Designing a minibinder against an MPN domain protein

The target was an MPN domain-containing protein from Acidobacteriota, possibly just one domain of it: MKGGCLLRVKELAIIYRTRLDLPAFDAYQSLATPRQAASFLIPILGQEATEVFGIVCLSTKHHFIAWHEVSRGSLDTTVVHPRDVFKAALLVNAACILGTHNHPSGDPIPSPDDLELTRRLAAAGELMGIPLIDHLIIGDGRYYSFKEGGRL

The starting design was a minibinder of 65 residues: GPLTAQERKDRAQGAKIIKRFYKERGPEVEKMPNDEAAELFLAYAKENNMNKDVVDELVDFMKED

Modelled complex:
């Protein structure tokens, strides 16, 4: 062969993995309010030792479609790209999303980087027609909601 | 400044078209580099007579870091 190599046929698939390590919840529970979102997210993020940023993809009635972890590790050294957030949302046909991450310190108060990320995700949501309805920061069983804080 | 009525209409059309693009081509686009995905979308947008400014904004977003 003149420097050629063999290639295997790749078939693209989108799969969901069930998180049996997390509590079950009511499939028809709305996640639209900060309190509802926090009750759902604290079990997912409350025990994470590093910063984890993810999204909850939601239906038009704000029911759960999917949890998607976007980034893991310090968010000031790991860029969350709005493109990757909304690619995931588009692929699962989300109507809107919740953004969320934890502060391992336990302090849920947003940093300047959190403010900028929220601004970028909100703008991208408007462009894509998939609104960011809130961004929650989880810390030590507490939360900060950008919606409640008037920053969204 | 604030968007005009026509600009809001063009953006709403753009959002519908990019959502349709991902429904039709999502599995293909998922595995390609962002620049290639953006070029594929550009060709798709031209076939759908999208407003050029909206197309440019969406293409830039797809390529943005």
């Amino acid at each position: 062969m003149k420097g050629g190599c063999l290639l295997r046929v790749k078939e693209l698939a989108i799969i969901y993995r069930t998180r049996l390590d997390l509590p079950a919840f009511d499939a028809y529970q709305s996640l639209a309010t900060p309190r509802q979102a926090a009750s759902f997210l604290i079990p997912i993020l409350g025990q994470e030792a590093t910063e984890v940023f993810g999204i909850v993809c939601l239906s038009t009635k704000h029911h759960f479609i999917a949890w998607h972890e976007v980034s893991r590790g310090s968010l000031d050294t790991t860029v969350v790209h709005p493109r990757d957030v909304f690619k995931a949302a588009l692929l699962v046909n989300a109507a809107c999303i919740l953004g969320t991450h934890n502060h391992p310190s336990g302090d849920p108060i947003p940093s300047p980087d959190d403010l900028e990320l929220t601004r970028r995700l909100a703008a991208a949501g408007e462009l894509m027609g998939i609104p960011l309805i809130d961004h929650l920061i989880i810390g030590d069983g507490r939360y900060y909601s950008f919606k409640e804080g008037g920053r969204l | 400044g604030p968007l005009t009525a026509q600009e809001r209409k063009d953006r709403a059309q753009g959002a519908k078209i990019i959502k349709r693009f991902y429904k039709e081509r999502g599995p293909e686009v998922e595995k390609m580099p962002n620049d290639e995905a953006a070029e594929l979308f550009l060709a798709y947008a031209k076939e759908n007579n999208m407003n050029k400014d909206v197309v440019d904004e969406l293409v830039d977003f797809m390529k943005e870091d």

The site centred on two helical stretches of the target. One carried charged Arg83, Asp84 and Lys87 alongside nonpolar Phe86, Leu90 and Leu91. The other offered Arg120, Ala124, Leu127 and Met128, while loops added residues such as Leu12, Ile14, Gly129 and Ile130. Every structure and binding effect described here was computed, and none was measured.

The first candidate made two changes to the binder, Lys23→Glu and Glu30→Tyr, and was predicted to destabilize the complex. Both lay in helix 1, one reversing a charge and the other replacing an acid with a ring. Neither this candidate nor the starting design could be placed reliably on the target, so contacts offered no explanation.

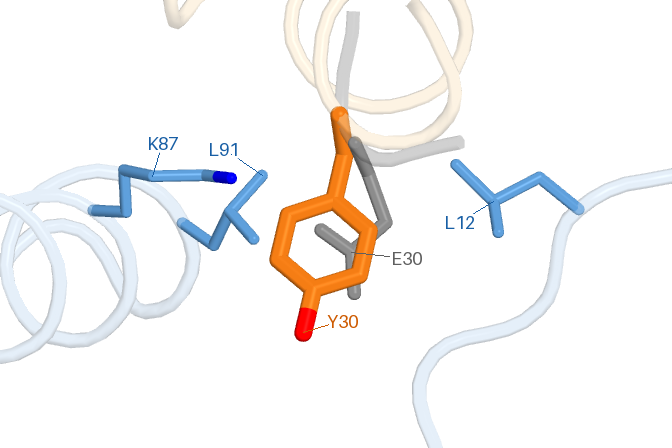
The binder's Glu30→Tyr change near target Leu12, Lys87 and Leu91, with the old side chain gray, the new one orange and target residues blue. Only one of the repeated predictions is pictured each time, with dashes for its possible hydrogen bonds; the text counts only contacts that most of the models share.

Tyr22→Met, also in helix 1, was predicted to make the complex less stable than the starting one. A flexible chain replaced an aromatic ring, but the binder's placement remained uncertain, and so did the cause.

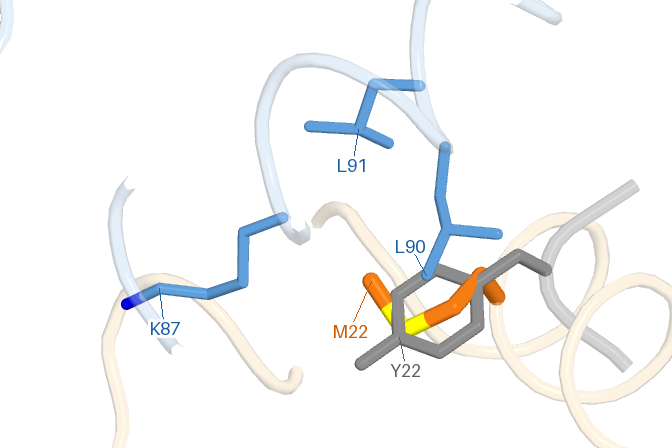
Tyr22→Met beside target Lys87, Leu90 and Leu91.

Pairing Tyr22→Phe with Asn34→Phe, in helix 2, destabilized the modelled complex. Both changes removed polar groups, and the greasier surface still found no definite place on the target. The starting design was kept.

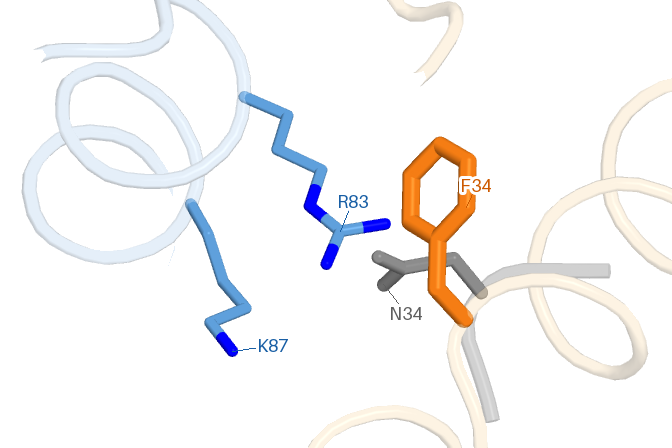
Asn34→Phe with target Arg83 and Lys87.

Next came Gly26→Arg in helix 1, which was predicted to stabilize the complex. The binder now took up a defined position, with Arg26 lying against target Leu91 and hydrogen bonding to its backbone. Arginine probably suited this spot because its long stem could cover a leucine while its tip reached a backbone oxygen, and glycine could do neither. This became the best design so far.

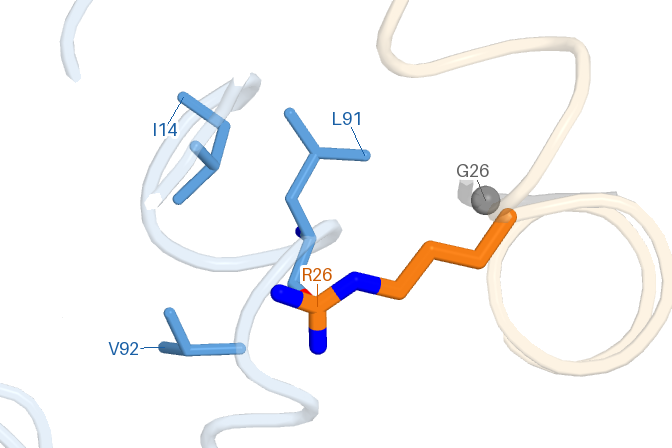
Gly26→Arg near target Ile14, Leu91 and Val92, with the old binder laid onto the new pose.

On that background, Leu40→Met left the predicted stability about the same. Neither side chain at this helix 2 position touched the target consistently, and leucine stayed.

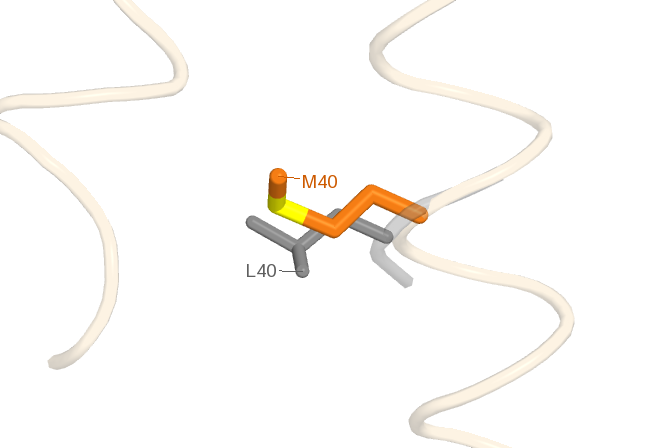
Leu40→Met, with no target residue close enough to draw.

Tyr22→Phe, now without a partner change, was predicted to destabilize the complex. Tyr22 had rested against target Leu90 and Leu91, and with phenylalanine the binder's placement became uncertain. Only a hydroxyl had gone, which suggested that it mattered, although no hydrogen bond to the target accounted for that.

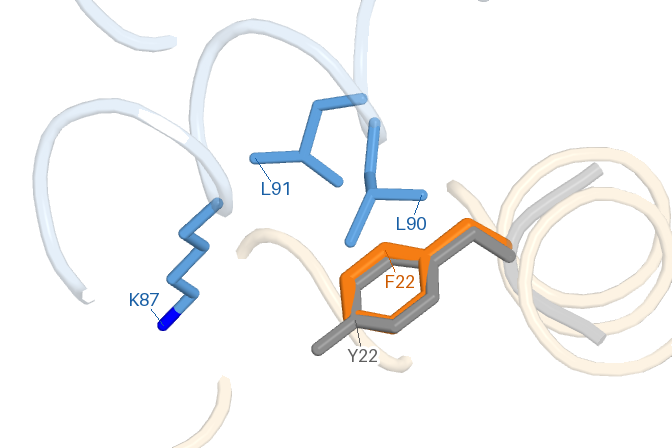
Tyr22→Phe beside target Lys87, Leu90 and Leu91.

Lys19→Ile together with Asp65→Ile brought a large predicted destabilization. Lys19, in helix 1, had hydrogen bonded to the backbone of target Gly129, while Asp65, at the binder's tail, had formed a salt bridge with target Arg83. Isoleucine side chains could supply neither interaction, and the binder lost its defined position. The blame could not be divided between the two changes.

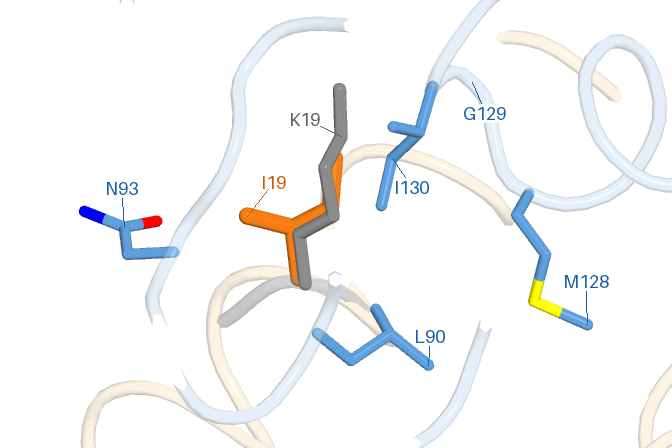
Lys19→Ile near target Leu90, Met128, Gly129 and Ile130, with the variant laid onto the earlier design's pose.

Glu30→Leu was predicted to destabilize the complex severely. Glu30 had leaned on target Leu91, so leucine might have seemed a natural partner, yet no reliable arrangement emerged. Perhaps its branched end fitted poorly where glutamate's slimmer stem had lain.

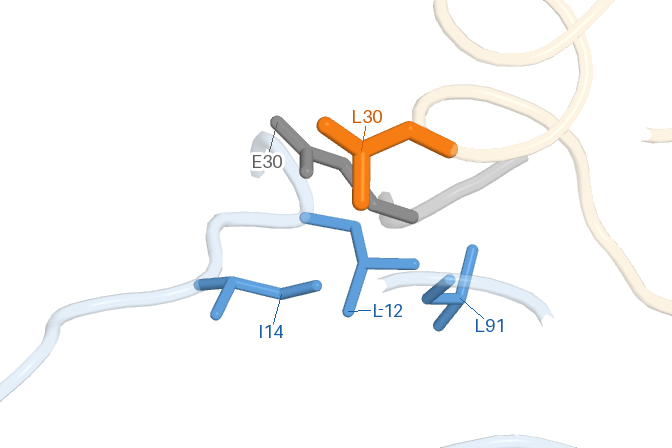
Glu30→Leu among target Leu12, Ile14 and Leu91.

With Asn34→Asp, the modelled complex was strongly destabilized. Asn34 had touched target Arg83 and hydrogen bonded to Lys87, and the variant no longer settled convincingly. An acid might have appealed to those two basic residues, but target Asp84 also lay nearby. Repulsion from it, or the loss of asparagine's hydrogen bond donor, was a plausible cause.

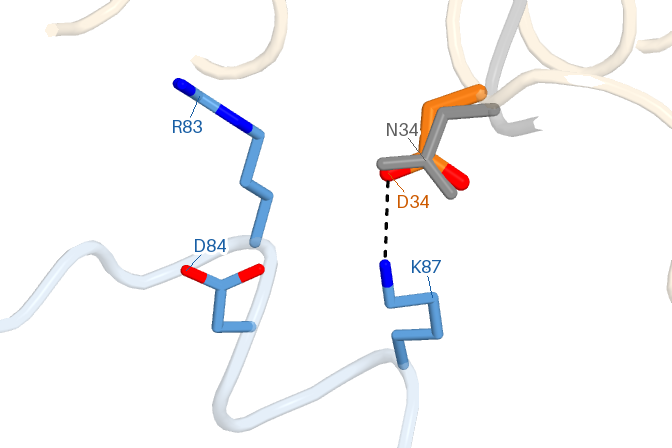
Asn34→Asp with target Arg83, Asp84 and Lys87.

Another candidate combined Lys19→Glu with Glu57→Asp and was predicted to destabilize the complex greatly. Glutamate could not donate lysine's hydrogen bond to target Gly129, and in helix 3, aspartate shortened a side chain that had lain against target Leu127. Either could have contributed to the binder's loss of a clear position.

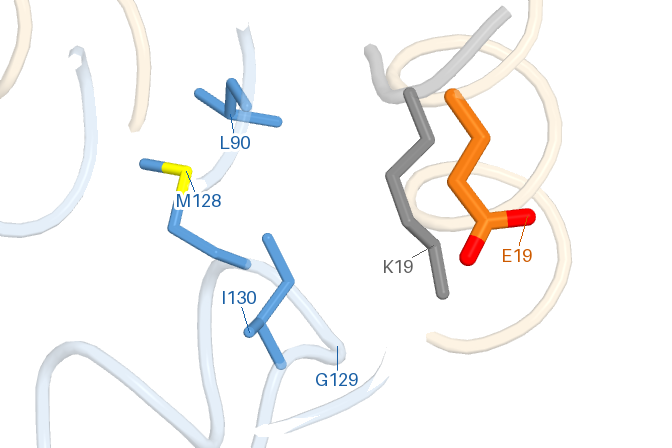
Lys19→Glu near target Leu90, Met128, Gly129 and Ile130, with the variant superimposed on the earlier design's pose.

Ile18→Leu, in helix 1, destabilized the predicted complex. Ile18 had nestled against target Met128, whereas the leucine variant could not be placed with confidence. Since the two side chains share a size and a nonpolar character, the position of the branch probably mattered.

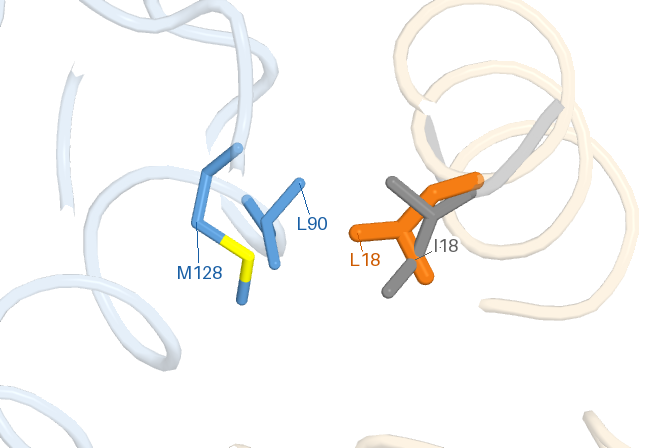
Ile18→Leu beside target Leu90 and Met128.

At the end of helix 3, Glu64→Tyr was predicted to stabilize the complex. Both residues hydrogen bonded to target Arg83 through their own backbone, so the local contacts did not explain the gain. Elsewhere, binder Lys31 came to touch target Leu12, the backbone of binder Met32 bonded to target Lys87, and binder Asp65 moved its salt bridge from Arg83 to Arg120. The benefit may therefore have come from an adjustment across the interface. Tyr64 joined Arg26 in the best design so far.

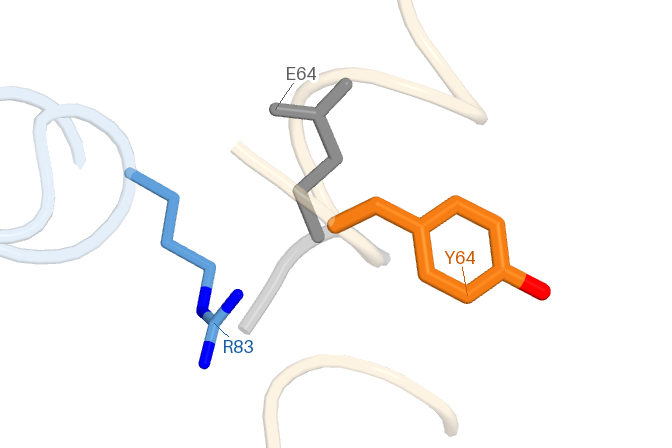
Glu64→Tyr with target Arg83.

Against this new reference, Ala15→Val with Glu30→Gly was predicted to be highly destabilizing. Ala15, in helix 1, had only grazed target Leu127, Met128 and Gly129, and Glu30 had contacted Leu91. The variant had no dependable placement. Valine may have crowded a tight spot, or glycine may have given up packing and loosened the helix.

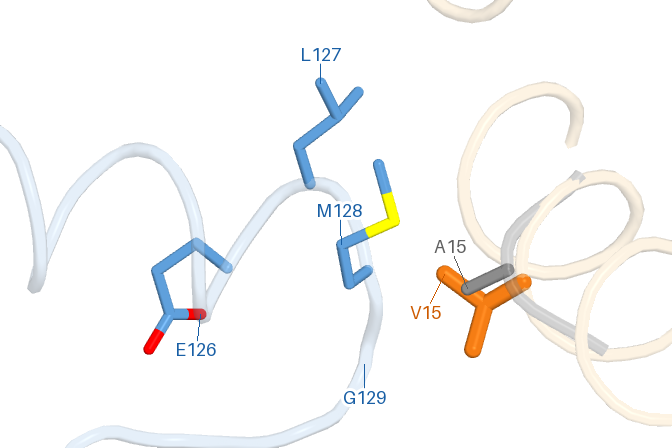
Ala15→Val near target Glu126, Leu127, Met128 and Gly129, with the variant laid onto the earlier design's pose.

Tyr22→Phe was then tried in the design carrying Tyr64, where it sharply destabilized the computed complex. Once more, a tyrosine resting on target Leu90 and Leu91 gave way to an uncertain arrangement, strengthening the inference that the ring alone was not enough.

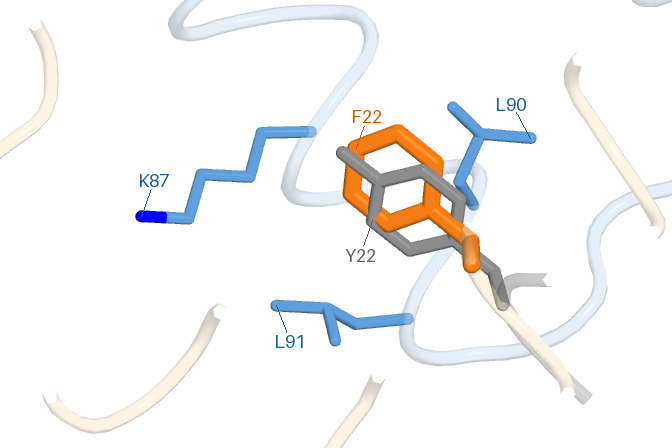
Tyr22→Phe with target Lys87, Leu90 and Leu91.

For Met62→Tyr, in helix 3, the prediction was a much less stable complex. Met62 had merely brushed target Arg83, too little to explain why the binder lost its position. The rigid ring might have disturbed the packing of the binder's own helices.

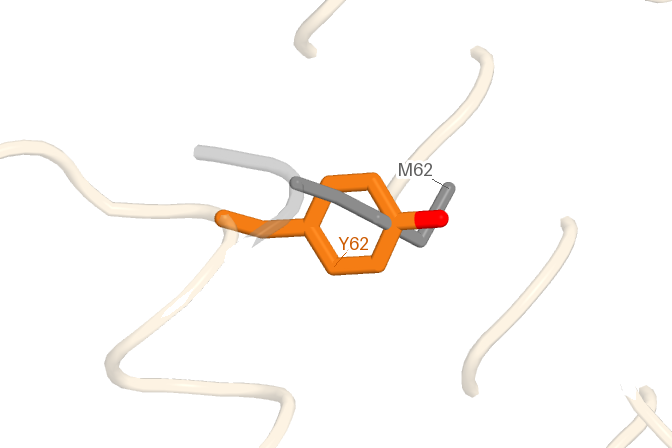
Met62→Tyr, with the variant laid onto the earlier design's pose and no target residue near enough to draw.

Glu30→Ala combined with Asp65→Ser was predicted to stabilize the complex greatly. Ala30 kept the contact with target Leu91 and added Ile14, suggesting that a small, helix-friendly side chain fitted this nonpolar patch. Ser65 gave up the salt bridge to target Arg120 but hydrogen bonded to that residue through its own backbone, and also bonded to the backbone of target Arg83. Binder Lys19 gained a contact with target Ile130. Both changes were kept, and since neither was tried alone, neither could claim the credit.

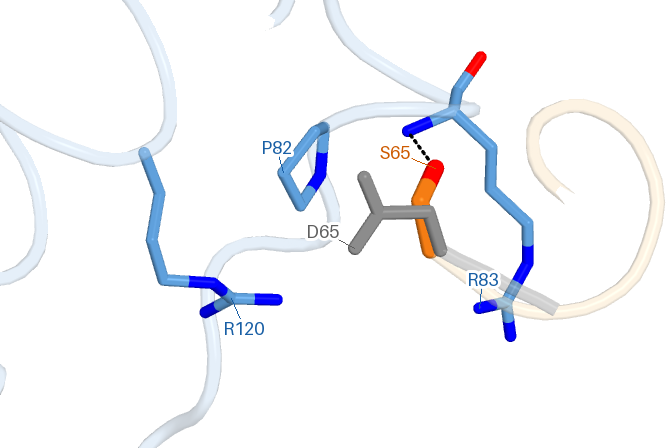
Asp65→Ser with target Pro82, Arg83 and Arg120.

That candidate was the best overall, carrying Gly26→Arg, Glu30→Ala, Glu64→Tyr and Asp65→Ser. Its interface was modelled with confidence, and its complex was predicted to be far more stable than the starting one. Its sequence was: GPLTAQERKDRAQGAKIIKRFYKERRPEVAKMPNDEAAELFLAYAKENNMNKDVVDELVDFMKYS

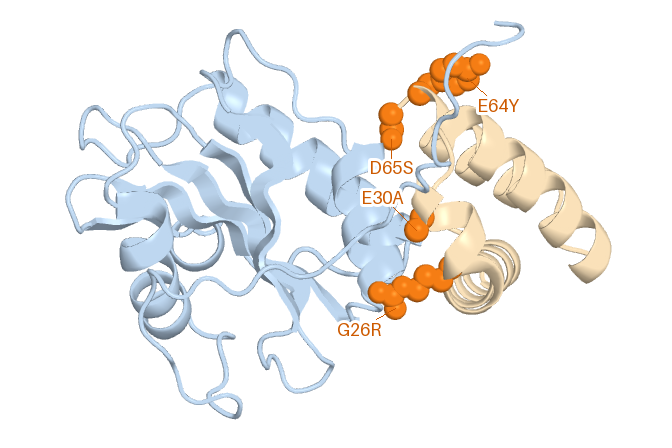
The whole final complex, with the target pale blue, the binder pale orange and the side chains that differ from the start as orange spheres.

What, then, did this target want? The predictions favored nonpolar packing bordered by hydrogen bonds, several of them to the target's backbone. In binder helix 1, that meant isoleucine at 18 against Met128, tyrosine at 22 against Leu90 and Leu91, and long hydrogen bond donors, Lys19 and Arg26, reaching Gly129 and Leu91. The best design also placed a small alanine at 30 against Ile14 and Leu91, Lys31 in a salt bridge with target Glu11, and the neutral amide of Asn34 in hydrogen bonds with target Asp84 and Lys87.

In binder helix 3, Glu57 and Leu58 covered target Leu127, and the ring of Phe61, which was never varied, lay among target Pro82, Arg83, Phe86, Ala124, Leu127 and Met128. Tyr64 and a small, polar Ser65 tied the binder's end to target Arg83 and Arg120.

The predictions argued against leucine at binder positions 18 or 30, phenylalanine or methionine at 22, aspartate at 34 and tyrosine at 62. Replacing Lys19, enlarging Ala15 and shortening Glu57 also looked unfavorable, though only in paired changes. On this surface, even conservative substitutions could cost a great deal of predicted stability.